Student: Here is the target, a head-tail adaptor protein from Alphaproteobacteria: MRAGKLDRLITIEEGKEVIDGHGGVTFVWSKFADLRAQIVQASTEEFIRAYGALDETIIIFRTHYIDGVATSHRVVFQGEPFNVKELKEIGRRVGLEIRCVRQA

And here is the starting design, a 90-residue minibinder: NNGAKAAQDAINDLVVGEVAIDVYDMLESKELADIVRSAKGKKELVEMIVKKMAKEYGLTKARIKKLRRRLEENVDHPDFVGLVDNILNQ

The predicted pose of the binder on its target:
């Protein structure tokens, strides 16, 4: 029996501004969704060049289709936050590809 | 029990969604190339893919029906057509 290819776990978080009791504004991340995902990565040479110069990690996640994900969200993978840079729908609501860059 | 039926339907949708994503991956990797080359039209292509996935993933009757519908909704979508054409143009 075959196992599915979405073998990783990610959390998509949305940011909210919260007014504290002193009239200040803070920014908090809260859970938008938990998703199973497959990692689709760029070439090793491209990763090495980008990482070495700028200390950035680029990961592309392939997930279930879900409405409402935007580039203002972030992805937490293995405890590390990643900024969402691009979203692409796969087919007609079949799936979603999320291009992410690790937060510095 | 409407609550229990709704929960089972939601679980079935999630399982079928994962299988449908795997179909796209298997088209991209050419794992389904023999099916693509042998099918005599889009209807037969969908049925052959559904049959393969049903066997390999151990799909229930309810999940088979959902997967077929999902693939029928997508068989004309440019993403699906593009992957099929890539196999056929080798």
């Amino acid at each position: 029996m075959r196992a599915g290819k979405l073998d990783r776990l990610i959390t998509i978080e949305e940011g909210k501004e919260v007014i504290d009791g002193h009239g200040g504004v803070t920014f908090v991340w809260s859970k938008f969704a938990d998703l199973r995902a497959q990692i689709v990565q760029a070439s090793t040479e491209e990763f090495i060049r980008a990482y070495g110069a700028l200390d950035e990690t680029i990961i592309i996640f392939r997930t279930h289709y879900i409405d409402g994900v935007a580039t203002s969200h972030r992805v937490v993978f293995q405890g590390e936050p990643f900024n969402v840079k691009e979203l692409k729908e796969i087919g007609r609501r079949v799936g979603l590809e999320i291009r992410c860059v690790r937060q510095a | 029990n409407n609550g229990a039926k709704a929960a089972q339907d939601a679980i079935n949708d999630l399982v079928v969604g994962e299988v449908a994503i795997d179909v796209y991956d298997m088209l991209e990797s050419k794992e389904l190339a023999d099916i693509v080359r042998s099918a005599k039209g889009k209807k037969e292509l969908v049925e052959m893919i559904v049959k393969k996935m049903a066997k390999e993933y151990g799909l229930t009757k309810a999940r088979i029906k959902k997967l077929r519908r999902r693939l029928e909704e997508n068989v004309d979508h440019p993403d699906f057509v593009g992957l099929v054409d890539n196999i056929l143009n080798q």

How does it sit?

Tutor: The binder's first helix lies against target Leu6, Arg62, His64, Ile90 and Val94. Acidic binder residues pair with target Arg2, Lys5, Arg36 and Arg62, while binder Asn74, His77 and Asp79 meet the target loop at Gly91 and Arg92. All structures and outcomes here are computed predictions, not measurements. Each design is compared with the parent, the best so far.

Student: What happens with isoleucine 21 to alanine and methionine 26 to phenylalanine? Ile21 nestles among target Leu6, Arg62, His64, Val94 and Gly95, and Met26 touches target Arg2.

Tutor: The predicted loss is large, and no reliable pose emerges. Alanine may leave a hollow, but the bulky phenylalanine could also be responsible.

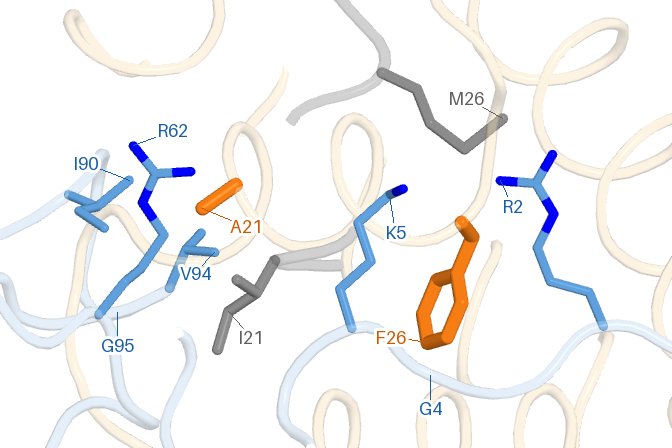
Isoleucine 21 to alanine and methionine 26 to phenylalanine on the parent's pose near target Arg2, Arg62 and Val94, with old side chains gray, new ones orange and target residues blue. Only one of the repeated predictions is pictured each time, with dashes for its possible hydrogen bonds; some don't hold up in repeat predictions, and the text doesn't count them.

Student: And glutamate 18 to aspartate with glutamate 73 to isoleucine? Glu18 touches target Gly4 and Leu6 and salt-bridges Arg36; Glu73 grazes target Arg92.

Tutor: This comes out far behind in the prediction, with its placement uncertain. The shorter aspartate may not reach Arg36, though neither edit is isolated.

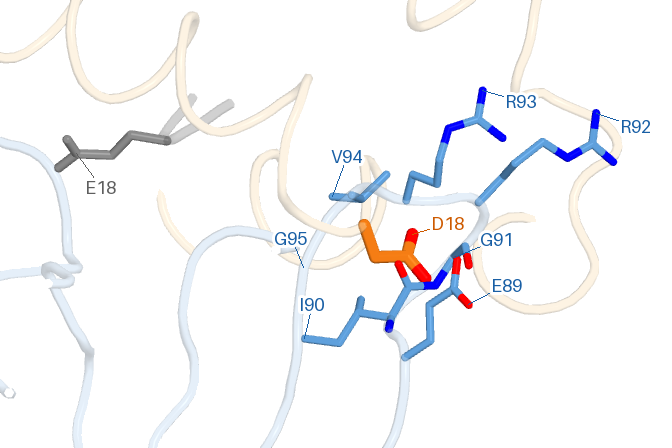
Glutamate 18 to aspartate on the parent's pose, with target Glu89 through Gly95 drawn.

Student: What about alanine 20 to leucine? Ala20 only brushes target Val94.

Tutor: That outperforms in silico and becomes the parent. Leu20 rests against Val94, probably burying more nonpolar surface. Binder Glu18 also gains hydrogen bonds to the backbone of target Lys5 and Leu6, while binder Asp22 trades its Lys5 hydrogen bond for a salt bridge with target Arg2.

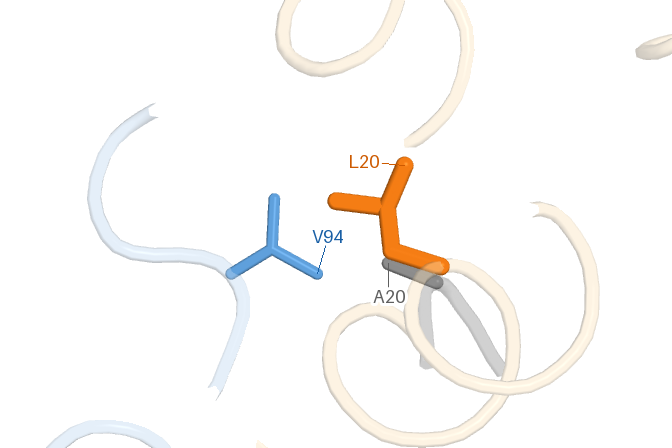
Alanine 20 to leucine beside target Val94.

Student: How about glycine 58 to arginine with glutamate 73 to glycine? Gly58 skims target Met1, and Glu73 skims target Arg92.

Tutor: The design underperforms badly in silico. Arg58 meets Met1 and the Gly73 backbone hydrogen-bonds to Arg92, so these contacts hardly explain it. Glycine may loosen the helix, or added positive charge may suit this basic surface poorly.

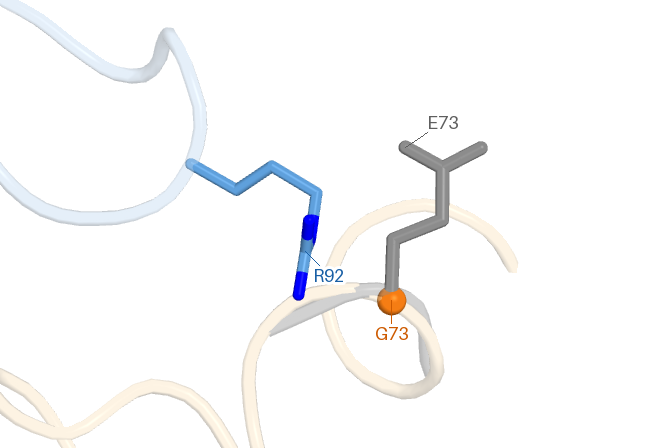
Glutamate 73 to glycine beside target Arg92.

Student: Take tyrosine 24 to threonine and methionine 26 to valine. Tyr24 covers target Ile90, Gly91 and Val94, while Met26 meets target Arg2.

Tutor: They bring a large predicted loss and no dependable pose. Both replacements are smaller and branch close to the backbone, which could cost packing and helix stability.

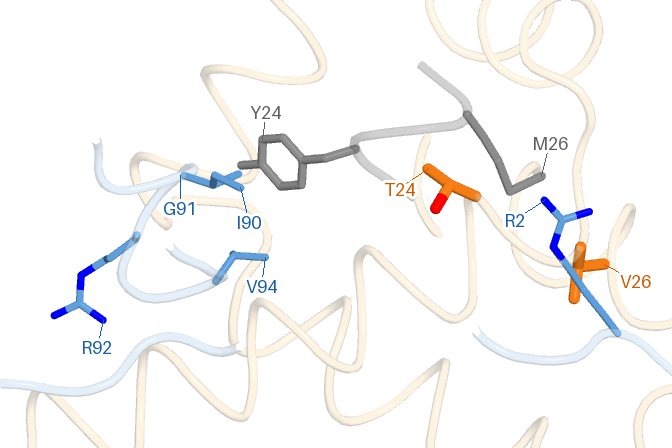
Tyrosine 24 to threonine and methionine 26 to valine on the parent's pose near target Arg2, Ile90 and Val94.

Student: What of glutamate 31 to lysine with arginine 70 to tyrosine? Glu31 salt-bridges target Arg2, and Arg70 hydrogen-bonds to the target's Arg93 backbone.

Tutor: The prediction puts this far behind. Tyr70 reaches target Val94, but Lys31 finds no lasting partner. Reversing the charge near Arg2 is a plausible cause, as is losing Arg70's hydrogen bond.

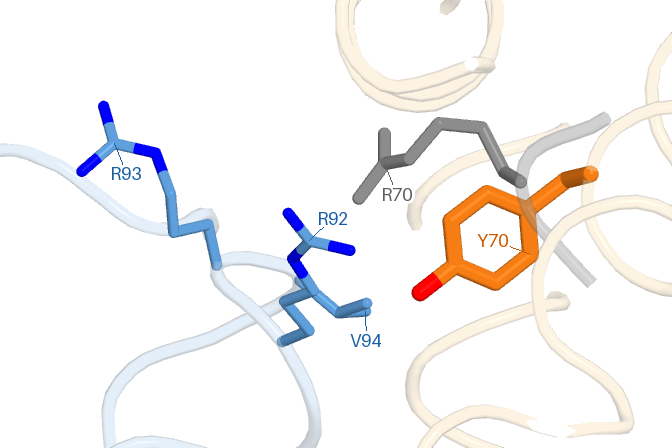
Arginine 70 to tyrosine near target Arg92, Arg93 and Val94.

Student: And tyrosine 24 to glutamine alone, where the ring lies over target Ile90, Gly91 and Val94?

Tutor: That single edit gives a large predicted loss. Gln24 keeps only Ile90, and binder Glu18 loses its backbone hydrogen bonds to the target. A slim polar chain probably cannot cover this patch as a broad ring does.

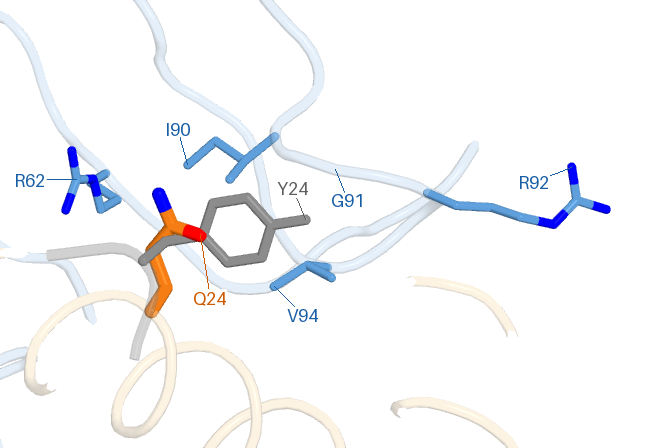
Tyrosine 24 to glutamine near target Ile90, Gly91 and Val94.

Student: What about isoleucine 21 to valine with asparagine 74 to glutamate? In the parent, Ile21 touches target Leu6, Arg62 and Val94; Asn74 leans on target Arg92 and hydrogen-bonds to its backbone.

Tutor: The pair comes out ahead in the prediction, so both edits join Leu20 in the new parent. Val21 keeps those neighbors and adds target His64. Glu74 keeps the hydrogen bond and extends to target Gly91 and Val94. Binder Asp22 also regains its hydrogen bond to target Lys5. A snugger fit or extra negative charge could explain the gain, but the credit cannot be divided.

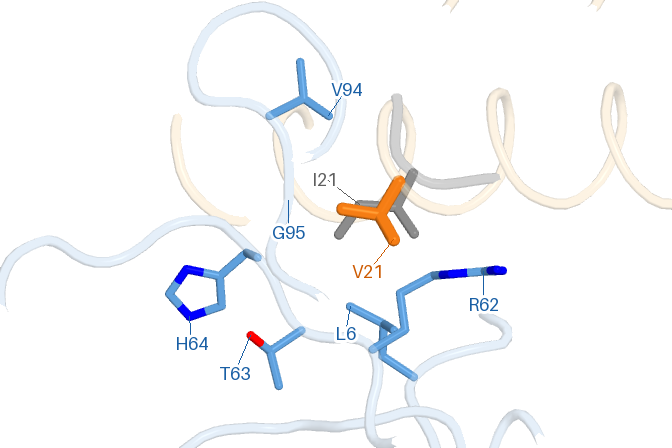
Isoleucine 21 to valine among target Leu6, Arg62, His64 and Val94.

Student: How does glutamate 73 to lysine fare? Glu73 hardly touches target Arg92.

Tutor: The prediction is essentially level, so the parent stays. Lys73 is just as peripheral, which probably explains why charge reversal is tolerated here.

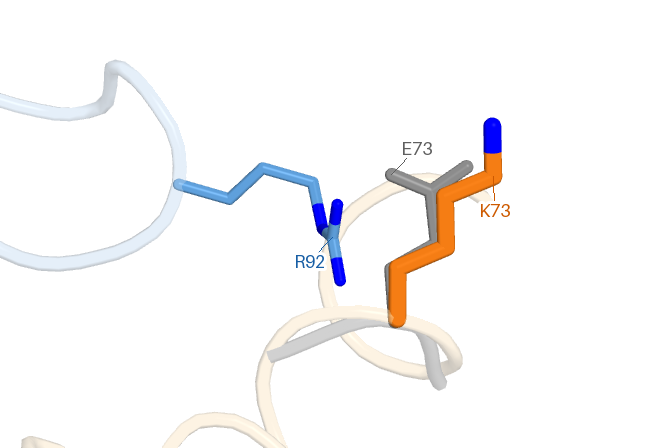
Glutamate 73 to lysine beside target Arg92.

Student: Consider methionine 26 to phenylalanine with glutamate 28 to tyrosine. Met26 now rests on target Lys5; Glu28 salt-bridges target Arg62 but sits near the target's like-charged Glu97.

Tutor: In silico, this underperforms heavily. Phe26 touches target Arg2 and Lys5, while Tyr28 makes no stable contact. The missing salt bridge may matter, though Phe26 appears in an earlier losing design too.

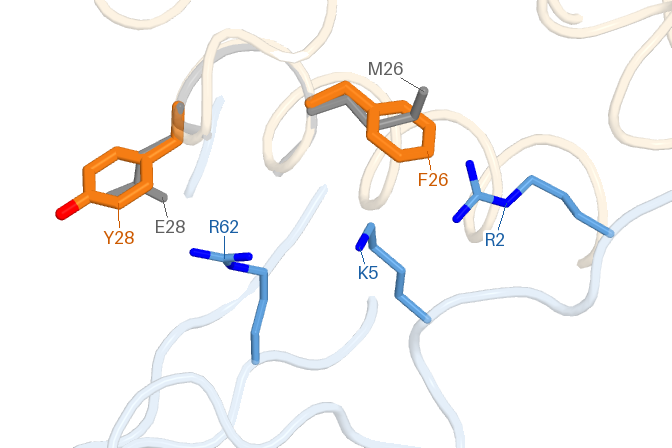
Methionine 26 to phenylalanine and glutamate 28 to tyrosine near target Arg2, Lys5 and Arg62.

Student: And glutamate 31 to alanine with histidine 77 to alanine? Glu31 pairs with target Arg2 and Lys5; His77 touches target Gly91 and Arg92 and hydrogen-bonds to the Gly91 backbone.

Tutor: A large predicted loss follows. Ala31 loses its hold on the target, and Ala77 retains only Arg92. Polar anchors vanish on both sides of the site, and either could account for it.

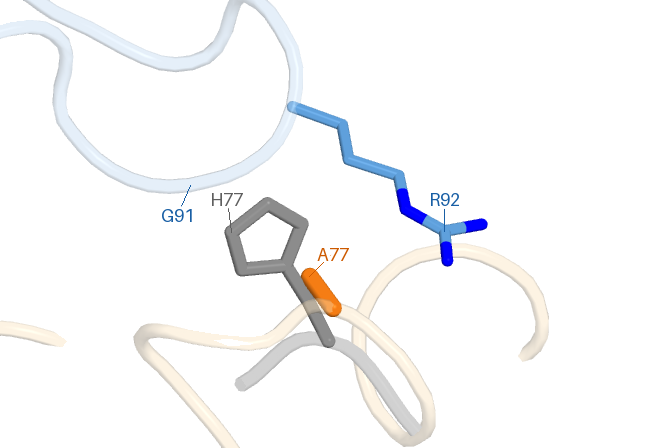
Histidine 77 to alanine beside target Gly91 and Arg92.

Student: What about aspartate 22 to alanine with glutamate 31 to methionine? Asp22 lies against target Lys5 and hydrogen-bonds to its backbone; Glu31 salt-bridges target Arg2 and Lys5.

Tutor: This lands far behind in the prediction. Ala22 merely grazes target Ala3 and Gly4, and Met31 has no consistent partner. Removing both acids likely weakens the grip on the target's basic N-terminus.

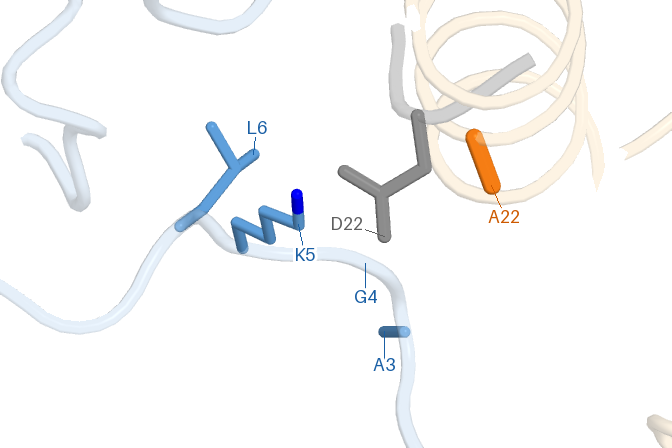
Aspartate 22 to alanine near target Ala3, Gly4, Lys5 and Leu6.

Student: And aspartate 79 to glutamate? Asp79 sits against target Gly91 and hydrogen-bonds to its backbone.

Tutor: There is no appreciable predicted change, and the parent stands. Glu79 loses the packing but preserves the hydrogen bond, which may be the more useful contact.

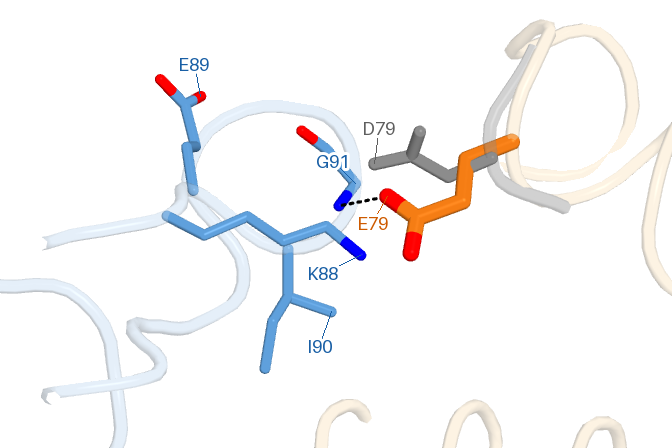
Aspartate 79 to glutamate near target Ile90 and Gly91.

Student: What does glycine 17 to arginine do? Gly17 scarcely meets target Val94.

Tutor: It roughly ties in silico and is not kept. Arg17 lies against target His64 and Val94, so extra contact alone need not help.

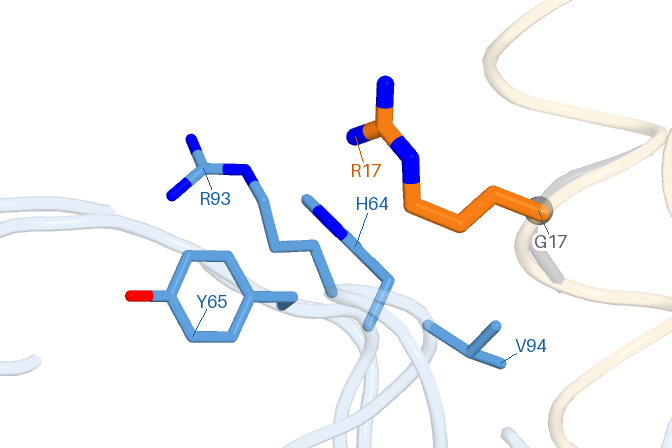
Glycine 17 to arginine near target His64 and Val94.

Student: Take tyrosine 24 to valine with aspartate 79 to serine. Tyr24 spans target Ile90, Gly91 and Val94, and Asp79 hydrogen-bonds to the Gly91 backbone.

Tutor: The predicted loss is large. Val24 reaches only Ile90, Ser79 just brushes Gly91, and binder His77 loses its hydrogen bond there. Alongside the glutamine result, this suggests position 24 needs breadth as well as nonpolar character, though serine may contribute.

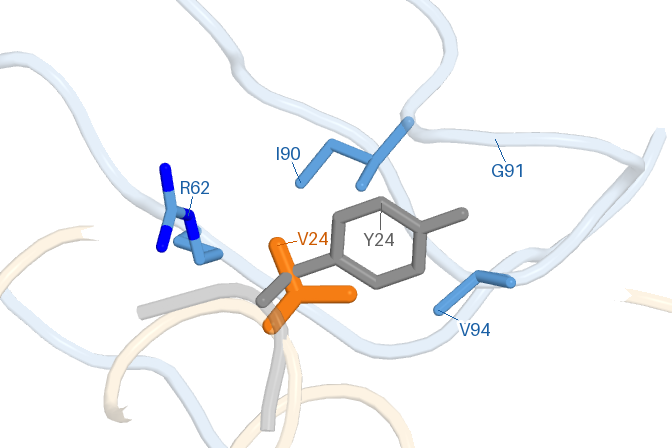
Tyrosine 24 to valine near target Ile90, Gly91 and Val94.

Student: How about glutamate 18 to tyrosine with glutamate 56 to methionine? Glu18 touches target Leu6 and salt-bridges Arg36. Glu56 holds target Arg2 through packing, a salt bridge and a backbone-to-backbone hydrogen bond.

Tutor: Together they underperform by a wide margin in silico. Tyr18 lies against Leu6 and Arg36, Met56 keeps only the backbone bond, and binder Asp22 and Asp25 lose their polar links to target Lys5. Neutral side chains apparently cannot replace the lost charge pairs.

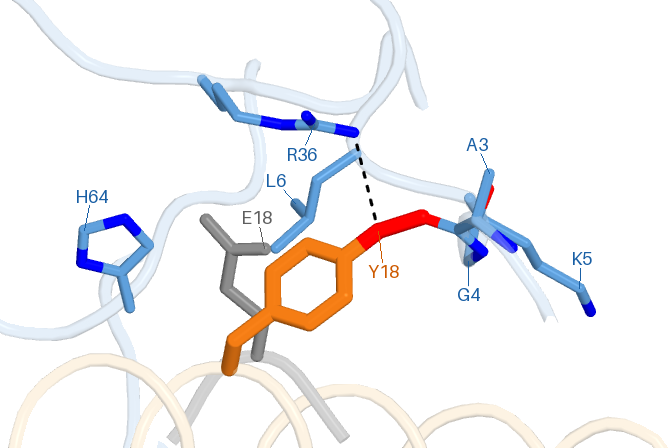
Glutamate 18 to tyrosine near target Leu6, Arg36 and His64.

Student: And glutamate 56 to tyrosine alone, where the acid has that same hold on target Arg2?

Tutor: It comes out behind in the prediction. Tyr56 still touches Arg2 and hydrogen-bonds to it, but the salt bridge and backbone pairing disappear, as does binder Glu31's bridge to Arg2. That arginine seems to prefer acidic partners.

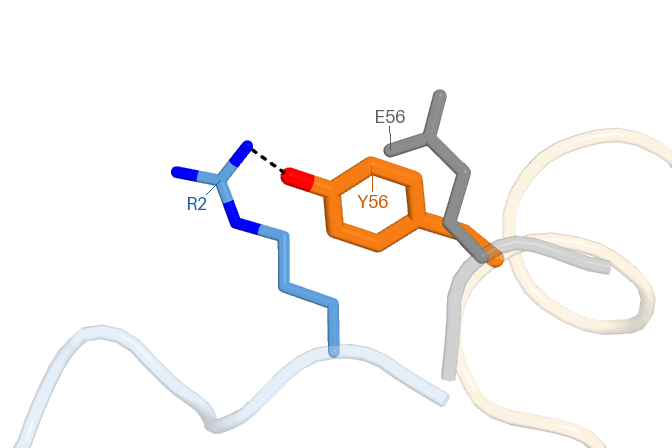
Glutamate 56 to tyrosine beside target Arg2.

Student: Which design is best overall?

Tutor: The one carrying alanine 20 to leucine, isoleucine 21 to valine and asparagine 74 to glutamate. It comes out far ahead of the start in the prediction, with a confidently modelled interface.

Its sequence is: NNGAKAAQDAINDLVVGEVLVDVYDMLESKELADIVRSAKGKKELVEMIVKKMAKEYGLTKARIKKLRRRLEEEVDHPDFVGLVDNILNQ

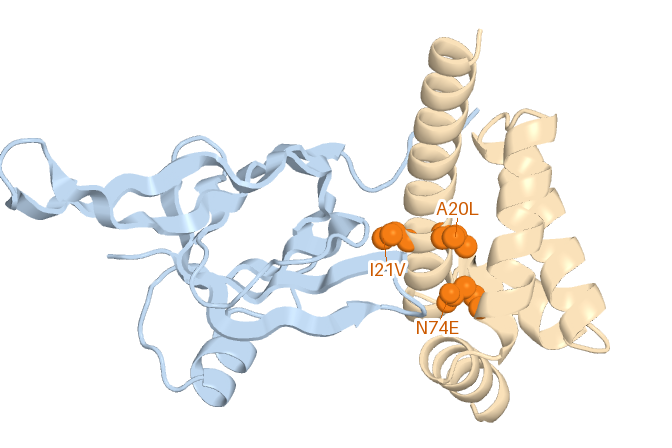
The whole final complex, with the target pale blue, the binder pale orange and side chains that differ from the start as orange spheres.

Student: So what does this target want from a binder?

Tutor: The predictions favor a nonpolar center bordered by acids. In the center, binder Leu20 covers target Val94, a branched Val21 fits among target Leu6, Arg62, His64 and Val94, and Tyr24's ring spans target Ile90, Gly91 and Val94.

Around it, they favor binder Glu18 facing target Arg36, Asp22 at target Lys5, Asp25 and Glu28 at target Arg62, and Glu31 and Glu56 at target Arg2. Binder Glu74, His77 and either acid at 79 hydrogen-bond to the target backbone at Gly91 and Arg92.

They argue against shrinking Tyr24, replacing Met26 or stripping the acids that face the target's arginines and lysine. The evidence is firmest for Leu20, Tyr24 and Glu56, where edits stand alone; the rest comes largely from pairs and modelled contacts. At the binder's edges, Arg17 and Lys73 are tolerated but bring no predicted gain.